# Shaping a nanobody against a flavodoxin-like domain

The starting design is a 116-residue nanobody set against a helix, a loop and a strand of a flavodoxin-like domain-containing protein from a Bacillota bacterium. Every structure and binding outcome here is computed, and none has been measured.

Target sequence: MRALILYSSTGKLDELVKGLESGLRSVGYDVQLMEAAAALSTPAVSAGRYDLICVGSPAEGLFGGSIAADVNAAIKHFSRLQGRPCAAFVKARLIGSSRSLRTLMEAMESQGAWVQDFAAVGTPADAYRLGRRLQSVQQL

Starting nanobody: QVQLVESGGGLVQPRGSLRLSCAASGFKSDDYMMSWYRQAPGKEREMVSTISLFSGRTNYSDSVKGRFTISRDNAKNTVYLHMNSLKPEDTAVYYCNAKTRGRNPWGQGTQVTVSS

Predicted complex (target, then binder):
Amino acid sequence: MRALILYSSTGKLDELVKGLESGLRSVGYDVQLMEAAAALSTPAVSAGRYDLICVGSPAEGLFGGSIAADVNAAIKHFSRLQGRPCAAFVKARLIGSSRSLRTLMEAMESQGAWVQDFAAVGTPADAYRLGRRLQSVQQL
Amino acid sequence: QVQLVESGGGLVQPRGSLRLSCAASGFKSDDYMMSWYRQAPGKEREMVSTISLFSGRTNYSDSVKGRFTISRDNAKNTVYLHMNSLKPEDTAVYYCNAKTRGRNPWGQGTQVTVSS
Repeated sequence: MRALILYSSTGKLDELVKGLESGLRSVGYDVQLMEAAAALSTPAVSAGRYDLICVGSPAEGLFGGSIAADVNAAIKHFSRLQGRPCAAFVKARLIGSSRSLRTLMEAMESQGAWVQDFAAVGTPADAYRLGRRLQSVQQL
Repeated sequence: QVQLVESGGGLVQPRGSLRLSCAASGFKSDDYMMSWYRQAPGKEREMVSTISLFSGRTNYSDSVKGRFTISRDNAKNTVYLHMNSLKPEDTAVYYCNAKTRGRNPWGQGTQVTVSS
């Protein structure tokens, strides 16, 4: 089973992404990491080679409710997101995490992604728990 | 606080139908997603279907698409899984799960057995 973690190149998500990667590996995923900037600089990227795509953003906006522009653009850049199992996460903050999480999920769903789980994650342990509860996609 | 209670499981013949219910209490207006999972003996728990509480969008695994329908009754704060054209491969314990702001509670599970 192969998972992608696609995440904003902004917002200092590295520690959270490492926690998520560890959680996913603990339940049997082979994990690839991709920053949004790398995805945007690649002419053709396809979701079709992944069984799960986790998408991460900081919560942006004065009171939250926005996501990072680079990850928003990266979501639209990927092909074959229709029906693809996905999860959404935002870096937790005091105010606005829930609004930004909703915005992220709506951006993914507008491309046809199947968002199966989501979390606002404040620590690598939170991200690890999200990764552990994301089960392998079952065929048939 | 937030509690989920499944019901509606049972023994059914192939090609039969069942309706599972997940009654929820203690939800706030910001609750985001309800899901059905299943776990067959010796297998990992797998997601079957989701419904977004704020958009109403529904999704299904390929194994149940076209046979199962997830729906919501806001007045009763209940989510249903309508299962038609049941197969022996659908035999499992079915769990509902809520994805909320703070907690992601699970129900106790309800057994569905499809016997030939």

Numbering is sequential along each chain, with no antibody scheme applied. Target residues are labelled as such, and all others belong to the nanobody.

From CDR2, Phe54 and Arg57 lie along the target helix, while Thr50 and Asn59 join framework Met47 and Ser61 around target Trp114 in the loop. Tyr32 and Met33 of CDR1 and Lys99 of CDR3 meet target Phe118 on the strand. This design is the first lead.

## 1. Phe54 to Leu, Ser55 to Gly, Lys99 to His

Phe54 rests on target Arg102 and Met105, Ser55 grazes target Glu109, and Lys99 lies against target Asp117 and Phe118. Does this design outperform the current lead?

Prediction: No, it falls far behind.

No reliable pose emerges. Shortening side chains on both helix and strand may remove too much support.

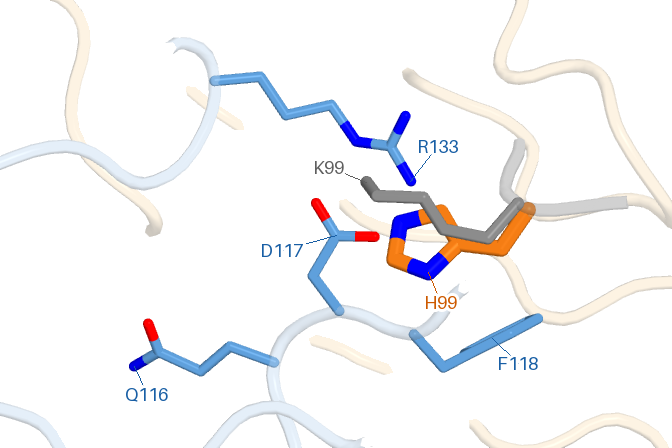
Lys99 to His laid onto the earlier pose near target Asp117 and Phe118, with the old side chain gray, the new one orange and target residues blue. Here and below, any dashes link polar atoms that lie close in one sampled model; only those that persist from model to model count as bonds in the text.

## 2. Thr50 to Ala, Lys99 to Arg, Thr100 to Tyr

Thr50 hydrogen-bonds to target Trp114, Lys99 meets target Asp117 and Phe118, and Thr100 brushes that same ring. Would this design be preferred?

Prediction: No, the lead binds much better.

The model cannot place it confidently. Arginine keeps the charge, so its shape, the lost hydroxyl or the bulky tyrosine could be responsible.

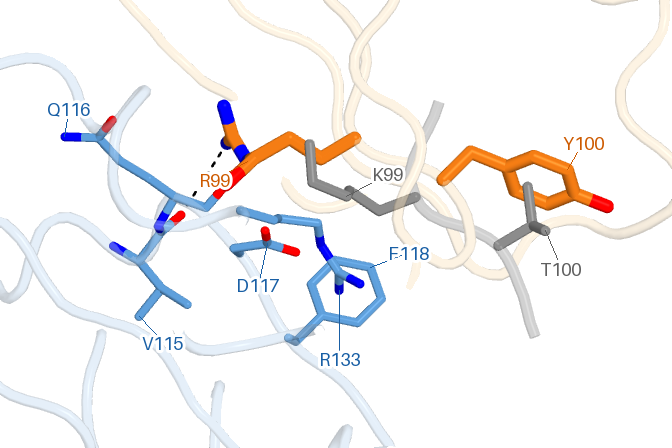
Lys99 to Arg and Thr100 to Tyr near target Asp117 and Phe118.

## 3. Tyr32 to Leu, Lys99 to Gln

Both original residues touch target Phe118, and Tyr32 hydrogen-bonds to target Ser98. Should we expect an improvement?

Prediction: No, expect a steep decline.

The pose is uncertain. Losing an aromatic ring and a positive charge near target Asp117 plausibly weakens the hold on the strand.

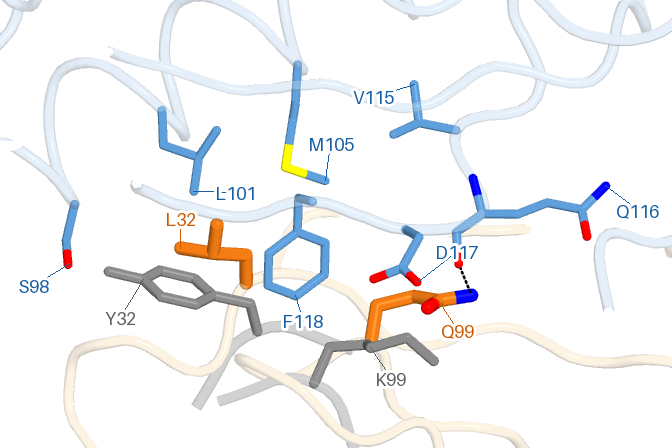
Lys99 to Gln and Tyr32 to Leu near target Ser98, Asp117 and Phe118.

## 4. Phe54 to Ile, Asn59 to Val, Asn104 to Phe

Phe54 covers target Arg102 and Met105, Asn59 touches target Trp114, and Asn104 skims target Arg133. Is binding better or worse?

Prediction: Much worse.

There is no dependable pose to inspect. Branched isoleucine may be a poor substitute for a flat ring, though the other edits could also hurt.

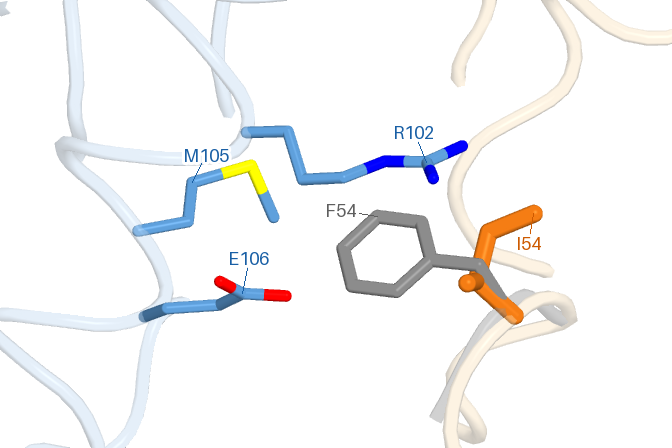
Phe54 to Ile laid onto the earlier pose near target Arg102 and Met105.

## 5. Asn59 to Asp, Arg101 to Leu

Asn59 sits against target Trp114, and Arg101 hydrogen-bonds to target Ser98. Does this pair outperform the lead?

Prediction: Yes, by a wide margin.

Leu101 nestles against target Ser98 and Phe118, Asp59 stays on target Trp114, and Arg57 gains a hydrogen bond to the backbone of target Ala113. A nonpolar side chain beside the target's phenyl ring is the likeliest benefit. Both edits carry forward.

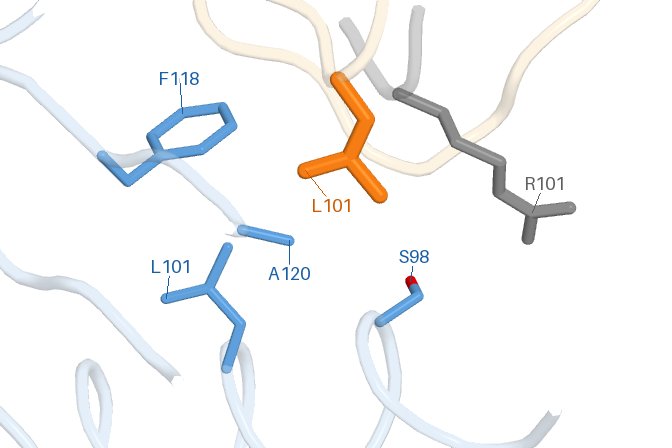
Arg101 to Leu near target Ser98, Leu101 and Phe118.

## 6. Asp30 to Gln, Asp31 to Asn, Thr100 to Ser

Asp30 has no stable contact, Asp31 now hydrogen-bonds to target Ser98, and Thr100 grazes target Phe118. Would this design be preferred?

Prediction: No, the two bind about equally.

Gln30 stays clear, Asn31 loses the bond, and Ser100 remains marginal, while nanobody Leu101 reaches target Leu101. These edited positions seem peripheral, and the lead stands.

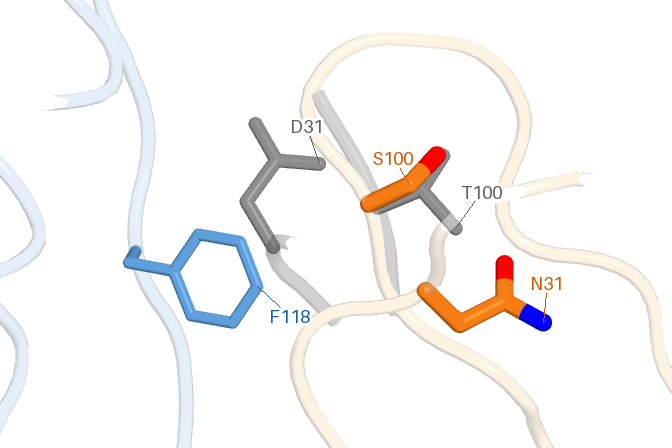
Asp31 to Asn and Thr100 to Ser, with the old binder laid onto the new pose and target Phe118 drawn.

## 7. Asp31 to Asn, Arg57 to Phe, Leu101 to Val

Asp31 bonds to target Ser98, Arg57 to the backbone of target Glu109 and Ala113, and Leu101 touches target Ser98 and Phe118. Should binding improve?

Prediction: No, expect a large drop.

No convincing pose forms. Asn31 was tolerated in design 6, so suspicion falls on phenylalanine, which cannot make arginine's hydrogen bonds, and the shorter valine.

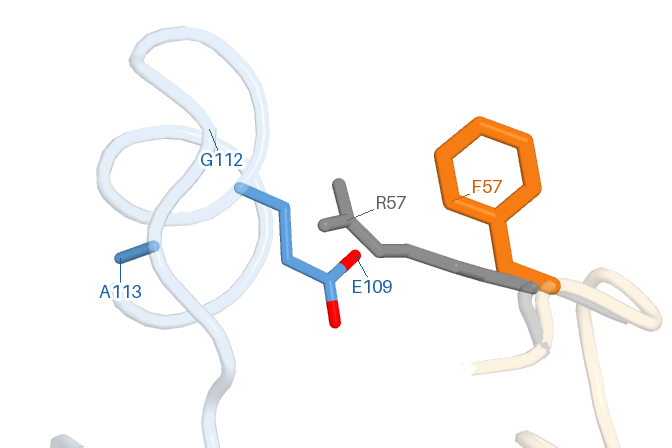
Arg57 to Phe laid onto the earlier pose near target Glu109 and Ala113.

## 8. Ser52 to Met, Ser55 to Leu, Asp59 to Asn

Ser52 makes no lasting contact, Ser55 hardly reaches target Glu109, and Asp59 rests on target Trp114. Does this bind better or worse?

Prediction: Better.

Met52 reaches target Met105 and Val115, Leu55 lies across target Glu106 and Glu109, and Asn59 keeps target Trp114. Arg57 trades its bond to target Ala113 for a salt bridge with target Glu109, and Ser61 meets target Gln138. The larger nonpolar side chains probably fill space the serines left open. This becomes the current lead.

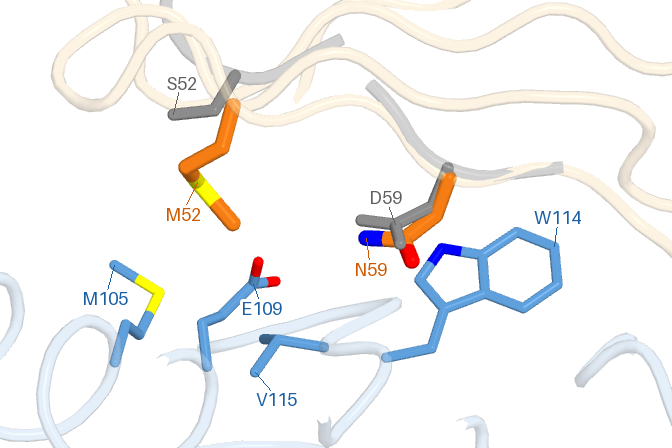
Ser52 to Met and Asp59 to Asn near target Met105, Trp114 and Val115.

## 9. Leu53 to Ser, Leu101 to Met

Leu53 has no steady partner, while nanobody Leu101 touches target Ser98, Leu101 and Phe118. Does this design beat the lead?

Prediction: No, it trails badly.

Ser53 stays unengaged, Met101 exchanges target Phe118 for target Ala120, and the Arg57 salt bridge disappears. Leucine's shape may suit the patch better, although Ser53 could also disturb CDR2.

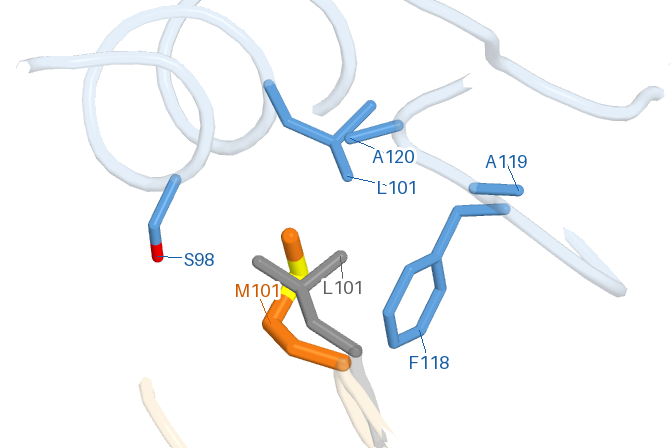
Leu101 to Met near target Ser98, Phe118 and Ala120.

## 10. Leu55 to Phe, Asn104 to Asp

Leu55 spans target Glu106 and Glu109, and Asn104 lightly touches target Arg133. Would this design be preferred?

Prediction: No, the lead binds better.

Phe55 contacts target Met105 and Glu106 but leaves target Glu109, perhaps fitting the helix less well. Asp104 finds no partner despite the nearby arginine. Leu101 adds target Ala119, without saving the design.

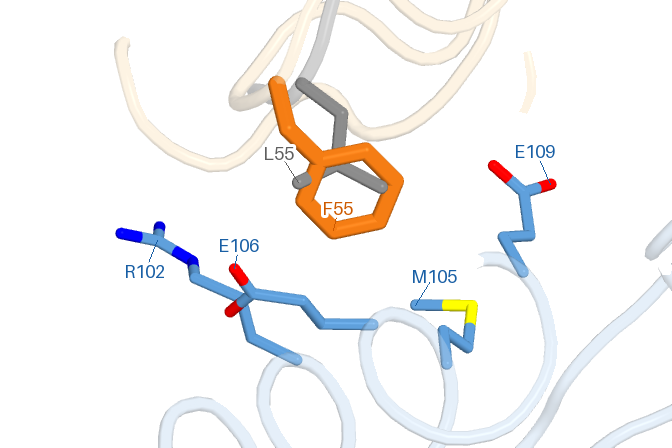
Leu55 to Phe near target Met105, Glu106 and Glu109.

## 11. Tyr32 to Thr, Asn59 to Asp, Leu101 to Thr

In this lead Tyr32 lacks a steady contact, Asn59 touches target Trp114, and Leu101 sits on target Ser98, Leu101 and Phe118. Should we expect a gain?

Prediction: No, expect a sharp fall.

The pose becomes unreliable. Asp59 appeared in an earlier lead, so the small, polar threonines are likelier causes.

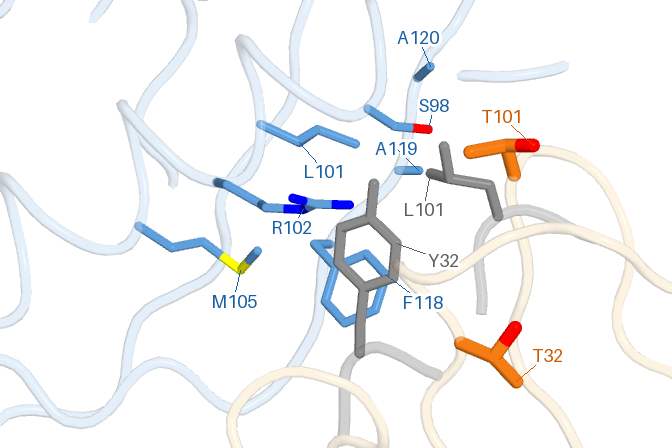
Leu101 to Thr and Tyr32 to Thr near target Ser98, Leu101 and Phe118.

## 12. Thr50 to Ala, Phe54 to Trp, Arg57 to Asn

Thr50 bonds to target Trp114, Phe54 covers target Arg102 and Met105, and Arg57 pairs with target Glu109. Is binding better or worse?

Prediction: Worse.

Trp54 keeps its packing and adds a hydrogen bond to target Glu106. Asn57 bonds to target Glu109, which Met52 also reaches. The salt bridge is gone, however, and Ala50 only packs on target Trp114. Those losses probably outweigh the gains.

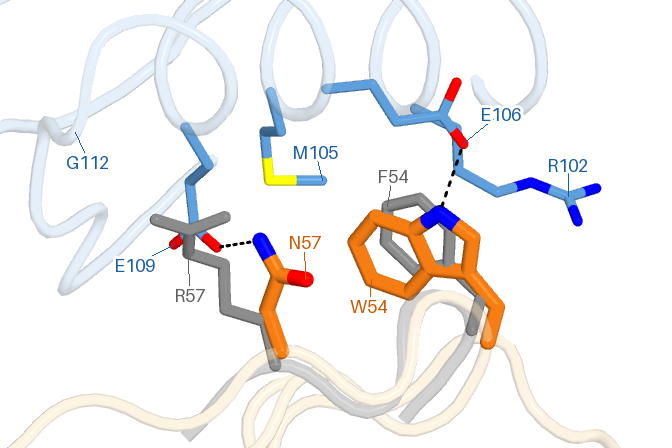
Phe54 to Trp and Arg57 to Asn near target Met105, Glu106 and Glu109.

## 13. Asp31 to Ile, Met33 to Leu, Gly56 to Asp

Met33 touches target Gln116 and Phe118, while Asp31 and Gly56 have no steady contacts here. Does this design outperform the lead?

Prediction: Yes, it comes out ahead.

Leu33 keeps only target Gln116, and Ile31 and Asp56 remain unengaged. Elsewhere, Tyr32 hydrogen-bonds to target Arg102 and Asn59 to target Glu109, while Ser61 releases target Gln138. The edited residues' own contacts don't explain the gain, which may reflect how the loops settle. All three edits enter the lead.

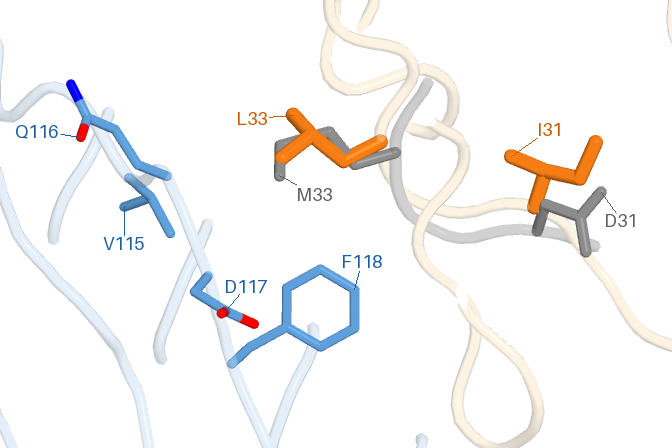
Met33 to Leu and Asp31 to Ile, with target Gln116 and Phe118 drawn.

## 14. Leu33 to Met, Met52 to Leu, Asp56 to Gly

Leu33 touches target Gln116, Met52 meets target Met105 and Val115, and Asp56 has no stable partner. Would this design be preferred?

Prediction: No, the lead binds better.

Met33 adds target Val115 and Phe118, Gly56 stays clear, and Asp30 forms a salt bridge with target Arg102. But Leu52 swaps target Val115 for Glu109, a contact Leu55 loses. Poorer CDR2 packing is one explanation, though the two reversions may contribute.

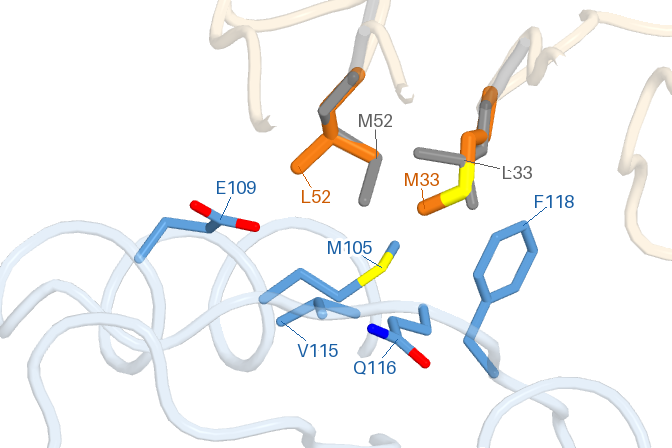
Leu33 to Met and Met52 to Leu near target Met105, Val115 and Gln116.

## 15. Leu55 to Arg, Asn59 to Arg

Leu55 lies on target Glu106 and Glu109, and Asn59 bonds to the latter while touching target Trp114. Should binding improve?

Prediction: No, expect a large decline.

Arg59 keeps target Trp114, forms a salt bridge with target Glu109 and bonds to the backbone of target Gly112 and Ala113. Met52 and Phe54 also gain helix contacts, yet Arg55 only grazes target Glu106. Lost leucine packing, or crowded positive charges around Arg57, may cost more than the new bonds return.

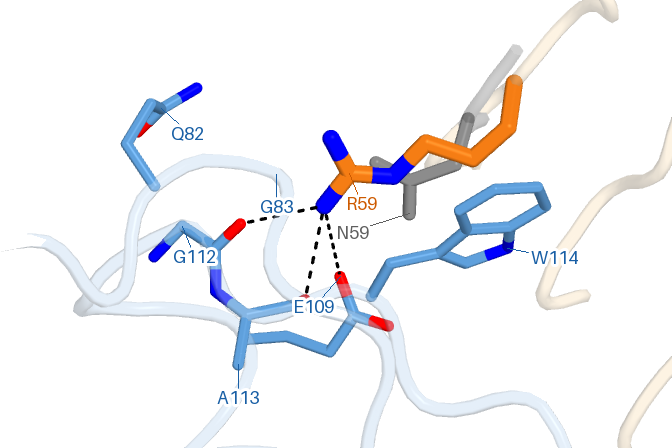
Asn59 to Arg near target Glu109, Gly112, Ala113 and Trp114.

## 16. Phe54 to Leu, Leu55 to Pro

Together these residues cover target Arg102, Met105, Glu106 and Glu109. Does the edited pair bind better or worse?

Prediction: Far worse.

Both replacements scarcely reach the helix, and the nanobody shifts. Arg45 meets target Leu140, but Tyr32 and Asn59 lose their hydrogen bonds. The original pair likely steadies the whole pose, and proline may also distort the loop.

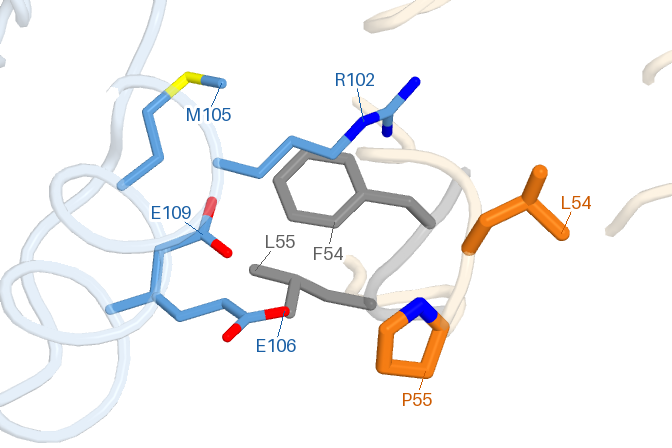
Phe54 to Leu and Leu55 to Pro near target Arg102, Met105 and Glu106.

## 17. Tyr32 to Arg, Thr50 to Asn, Leu101 to Lys

Tyr32 bonds to target Arg102 and touches target Met105 and Phe118. Thr50 bonds to target Trp114, and Leu101 meets target Ser98 and Phe118. Does this design beat the lead?

Prediction: No, it does far worse.

No trustworthy pose remains. Positive charges probably sit badly on a largely nonpolar patch bordered by target Arg102.

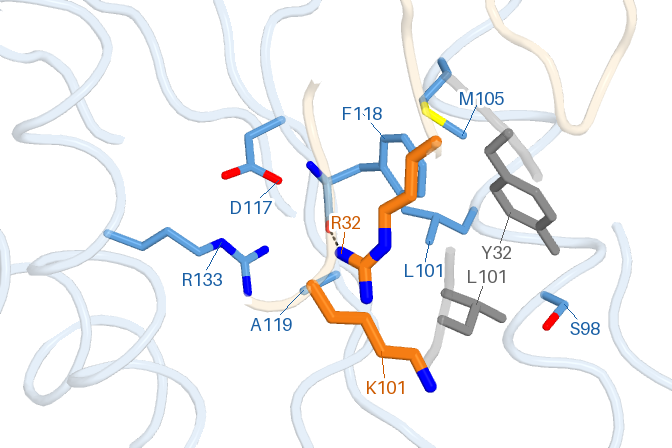
Tyr32 to Arg and Leu101 to Lys near target Ser98, Met105 and Phe118.

## 18. Tyr32 to Leu, Leu33 to Tyr, Asn59 to Asp

Tyr32 spans target Arg102, Met105 and Phe118, Leu33 touches target Gln116, and Asn59 meets target Glu109 and Trp114. Would this design be preferred?

Prediction: No, the lead is much stronger.

Its placement is uncertain. Moving the ring along CDR1 may leave a gap at 32 and crowd 33, while Asp59 would face a negatively charged glutamate.

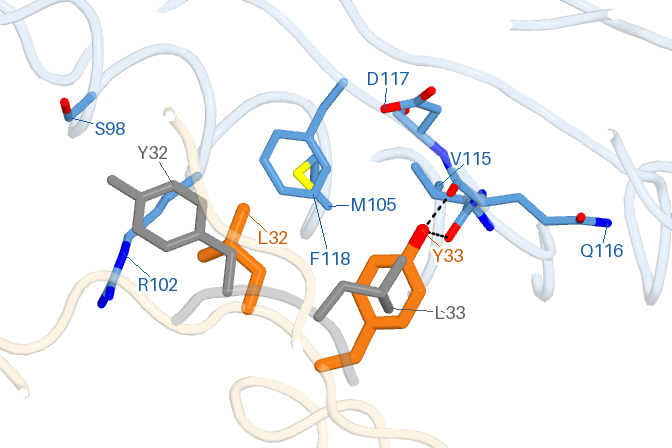
Leu33 to Tyr and Tyr32 to Leu near target Arg102, Gln116 and Phe118.

## What this target wants

Design 13 is the best overall, with a confidently modelled interface and predicted binding far better than the start. It carries Asp31 to Ile, Met33 to Leu, Ser52 to Met, Ser55 to Leu, Gly56 to Asp and Arg101 to Leu.

Final nanobody: QVQLVESGGGLVQPRGSLRLSCAASGFKSDIYLMSWYRQAPGKEREMVSTIMLFLDRTNYSDSVKGRFTISRDNAKNTVYLHMNSLKPEDTAVYYCNAKTLGRNPWGQGTQVTVSS

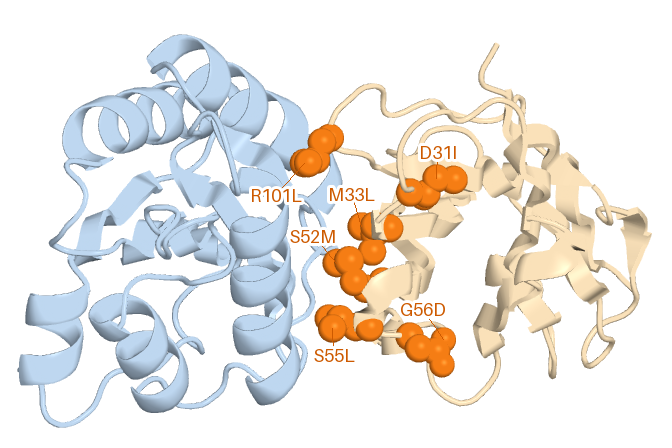
The final complex, with the target pale blue, the nanobody pale orange and side chains that differ from the start as orange spheres.

No edit was tested alone, so these preferences are inferred from combinations. Along the target helix, the predictions favor close nonpolar packing from Met52, an aromatic ring at 54 and Leu55. Target Glu109 is best served by a salt bridge from Arg57 and a hydrogen bond from Asn59.

Around target Phe118, they favor Leu101, aromatic Tyr32 and long, positive Lys99, with Leu33 beside target Gln116. Target Trp114 suits the hydroxyl of Thr50, surrounded by Met47, Asn59 and Ser61.

The predictions argue against polar or charged side chains at 101, giving up the rings at 32 and 54, replacing Lys99 or Arg57, and adding arginines at 55 and 59 simply because the helix carries acidic residues.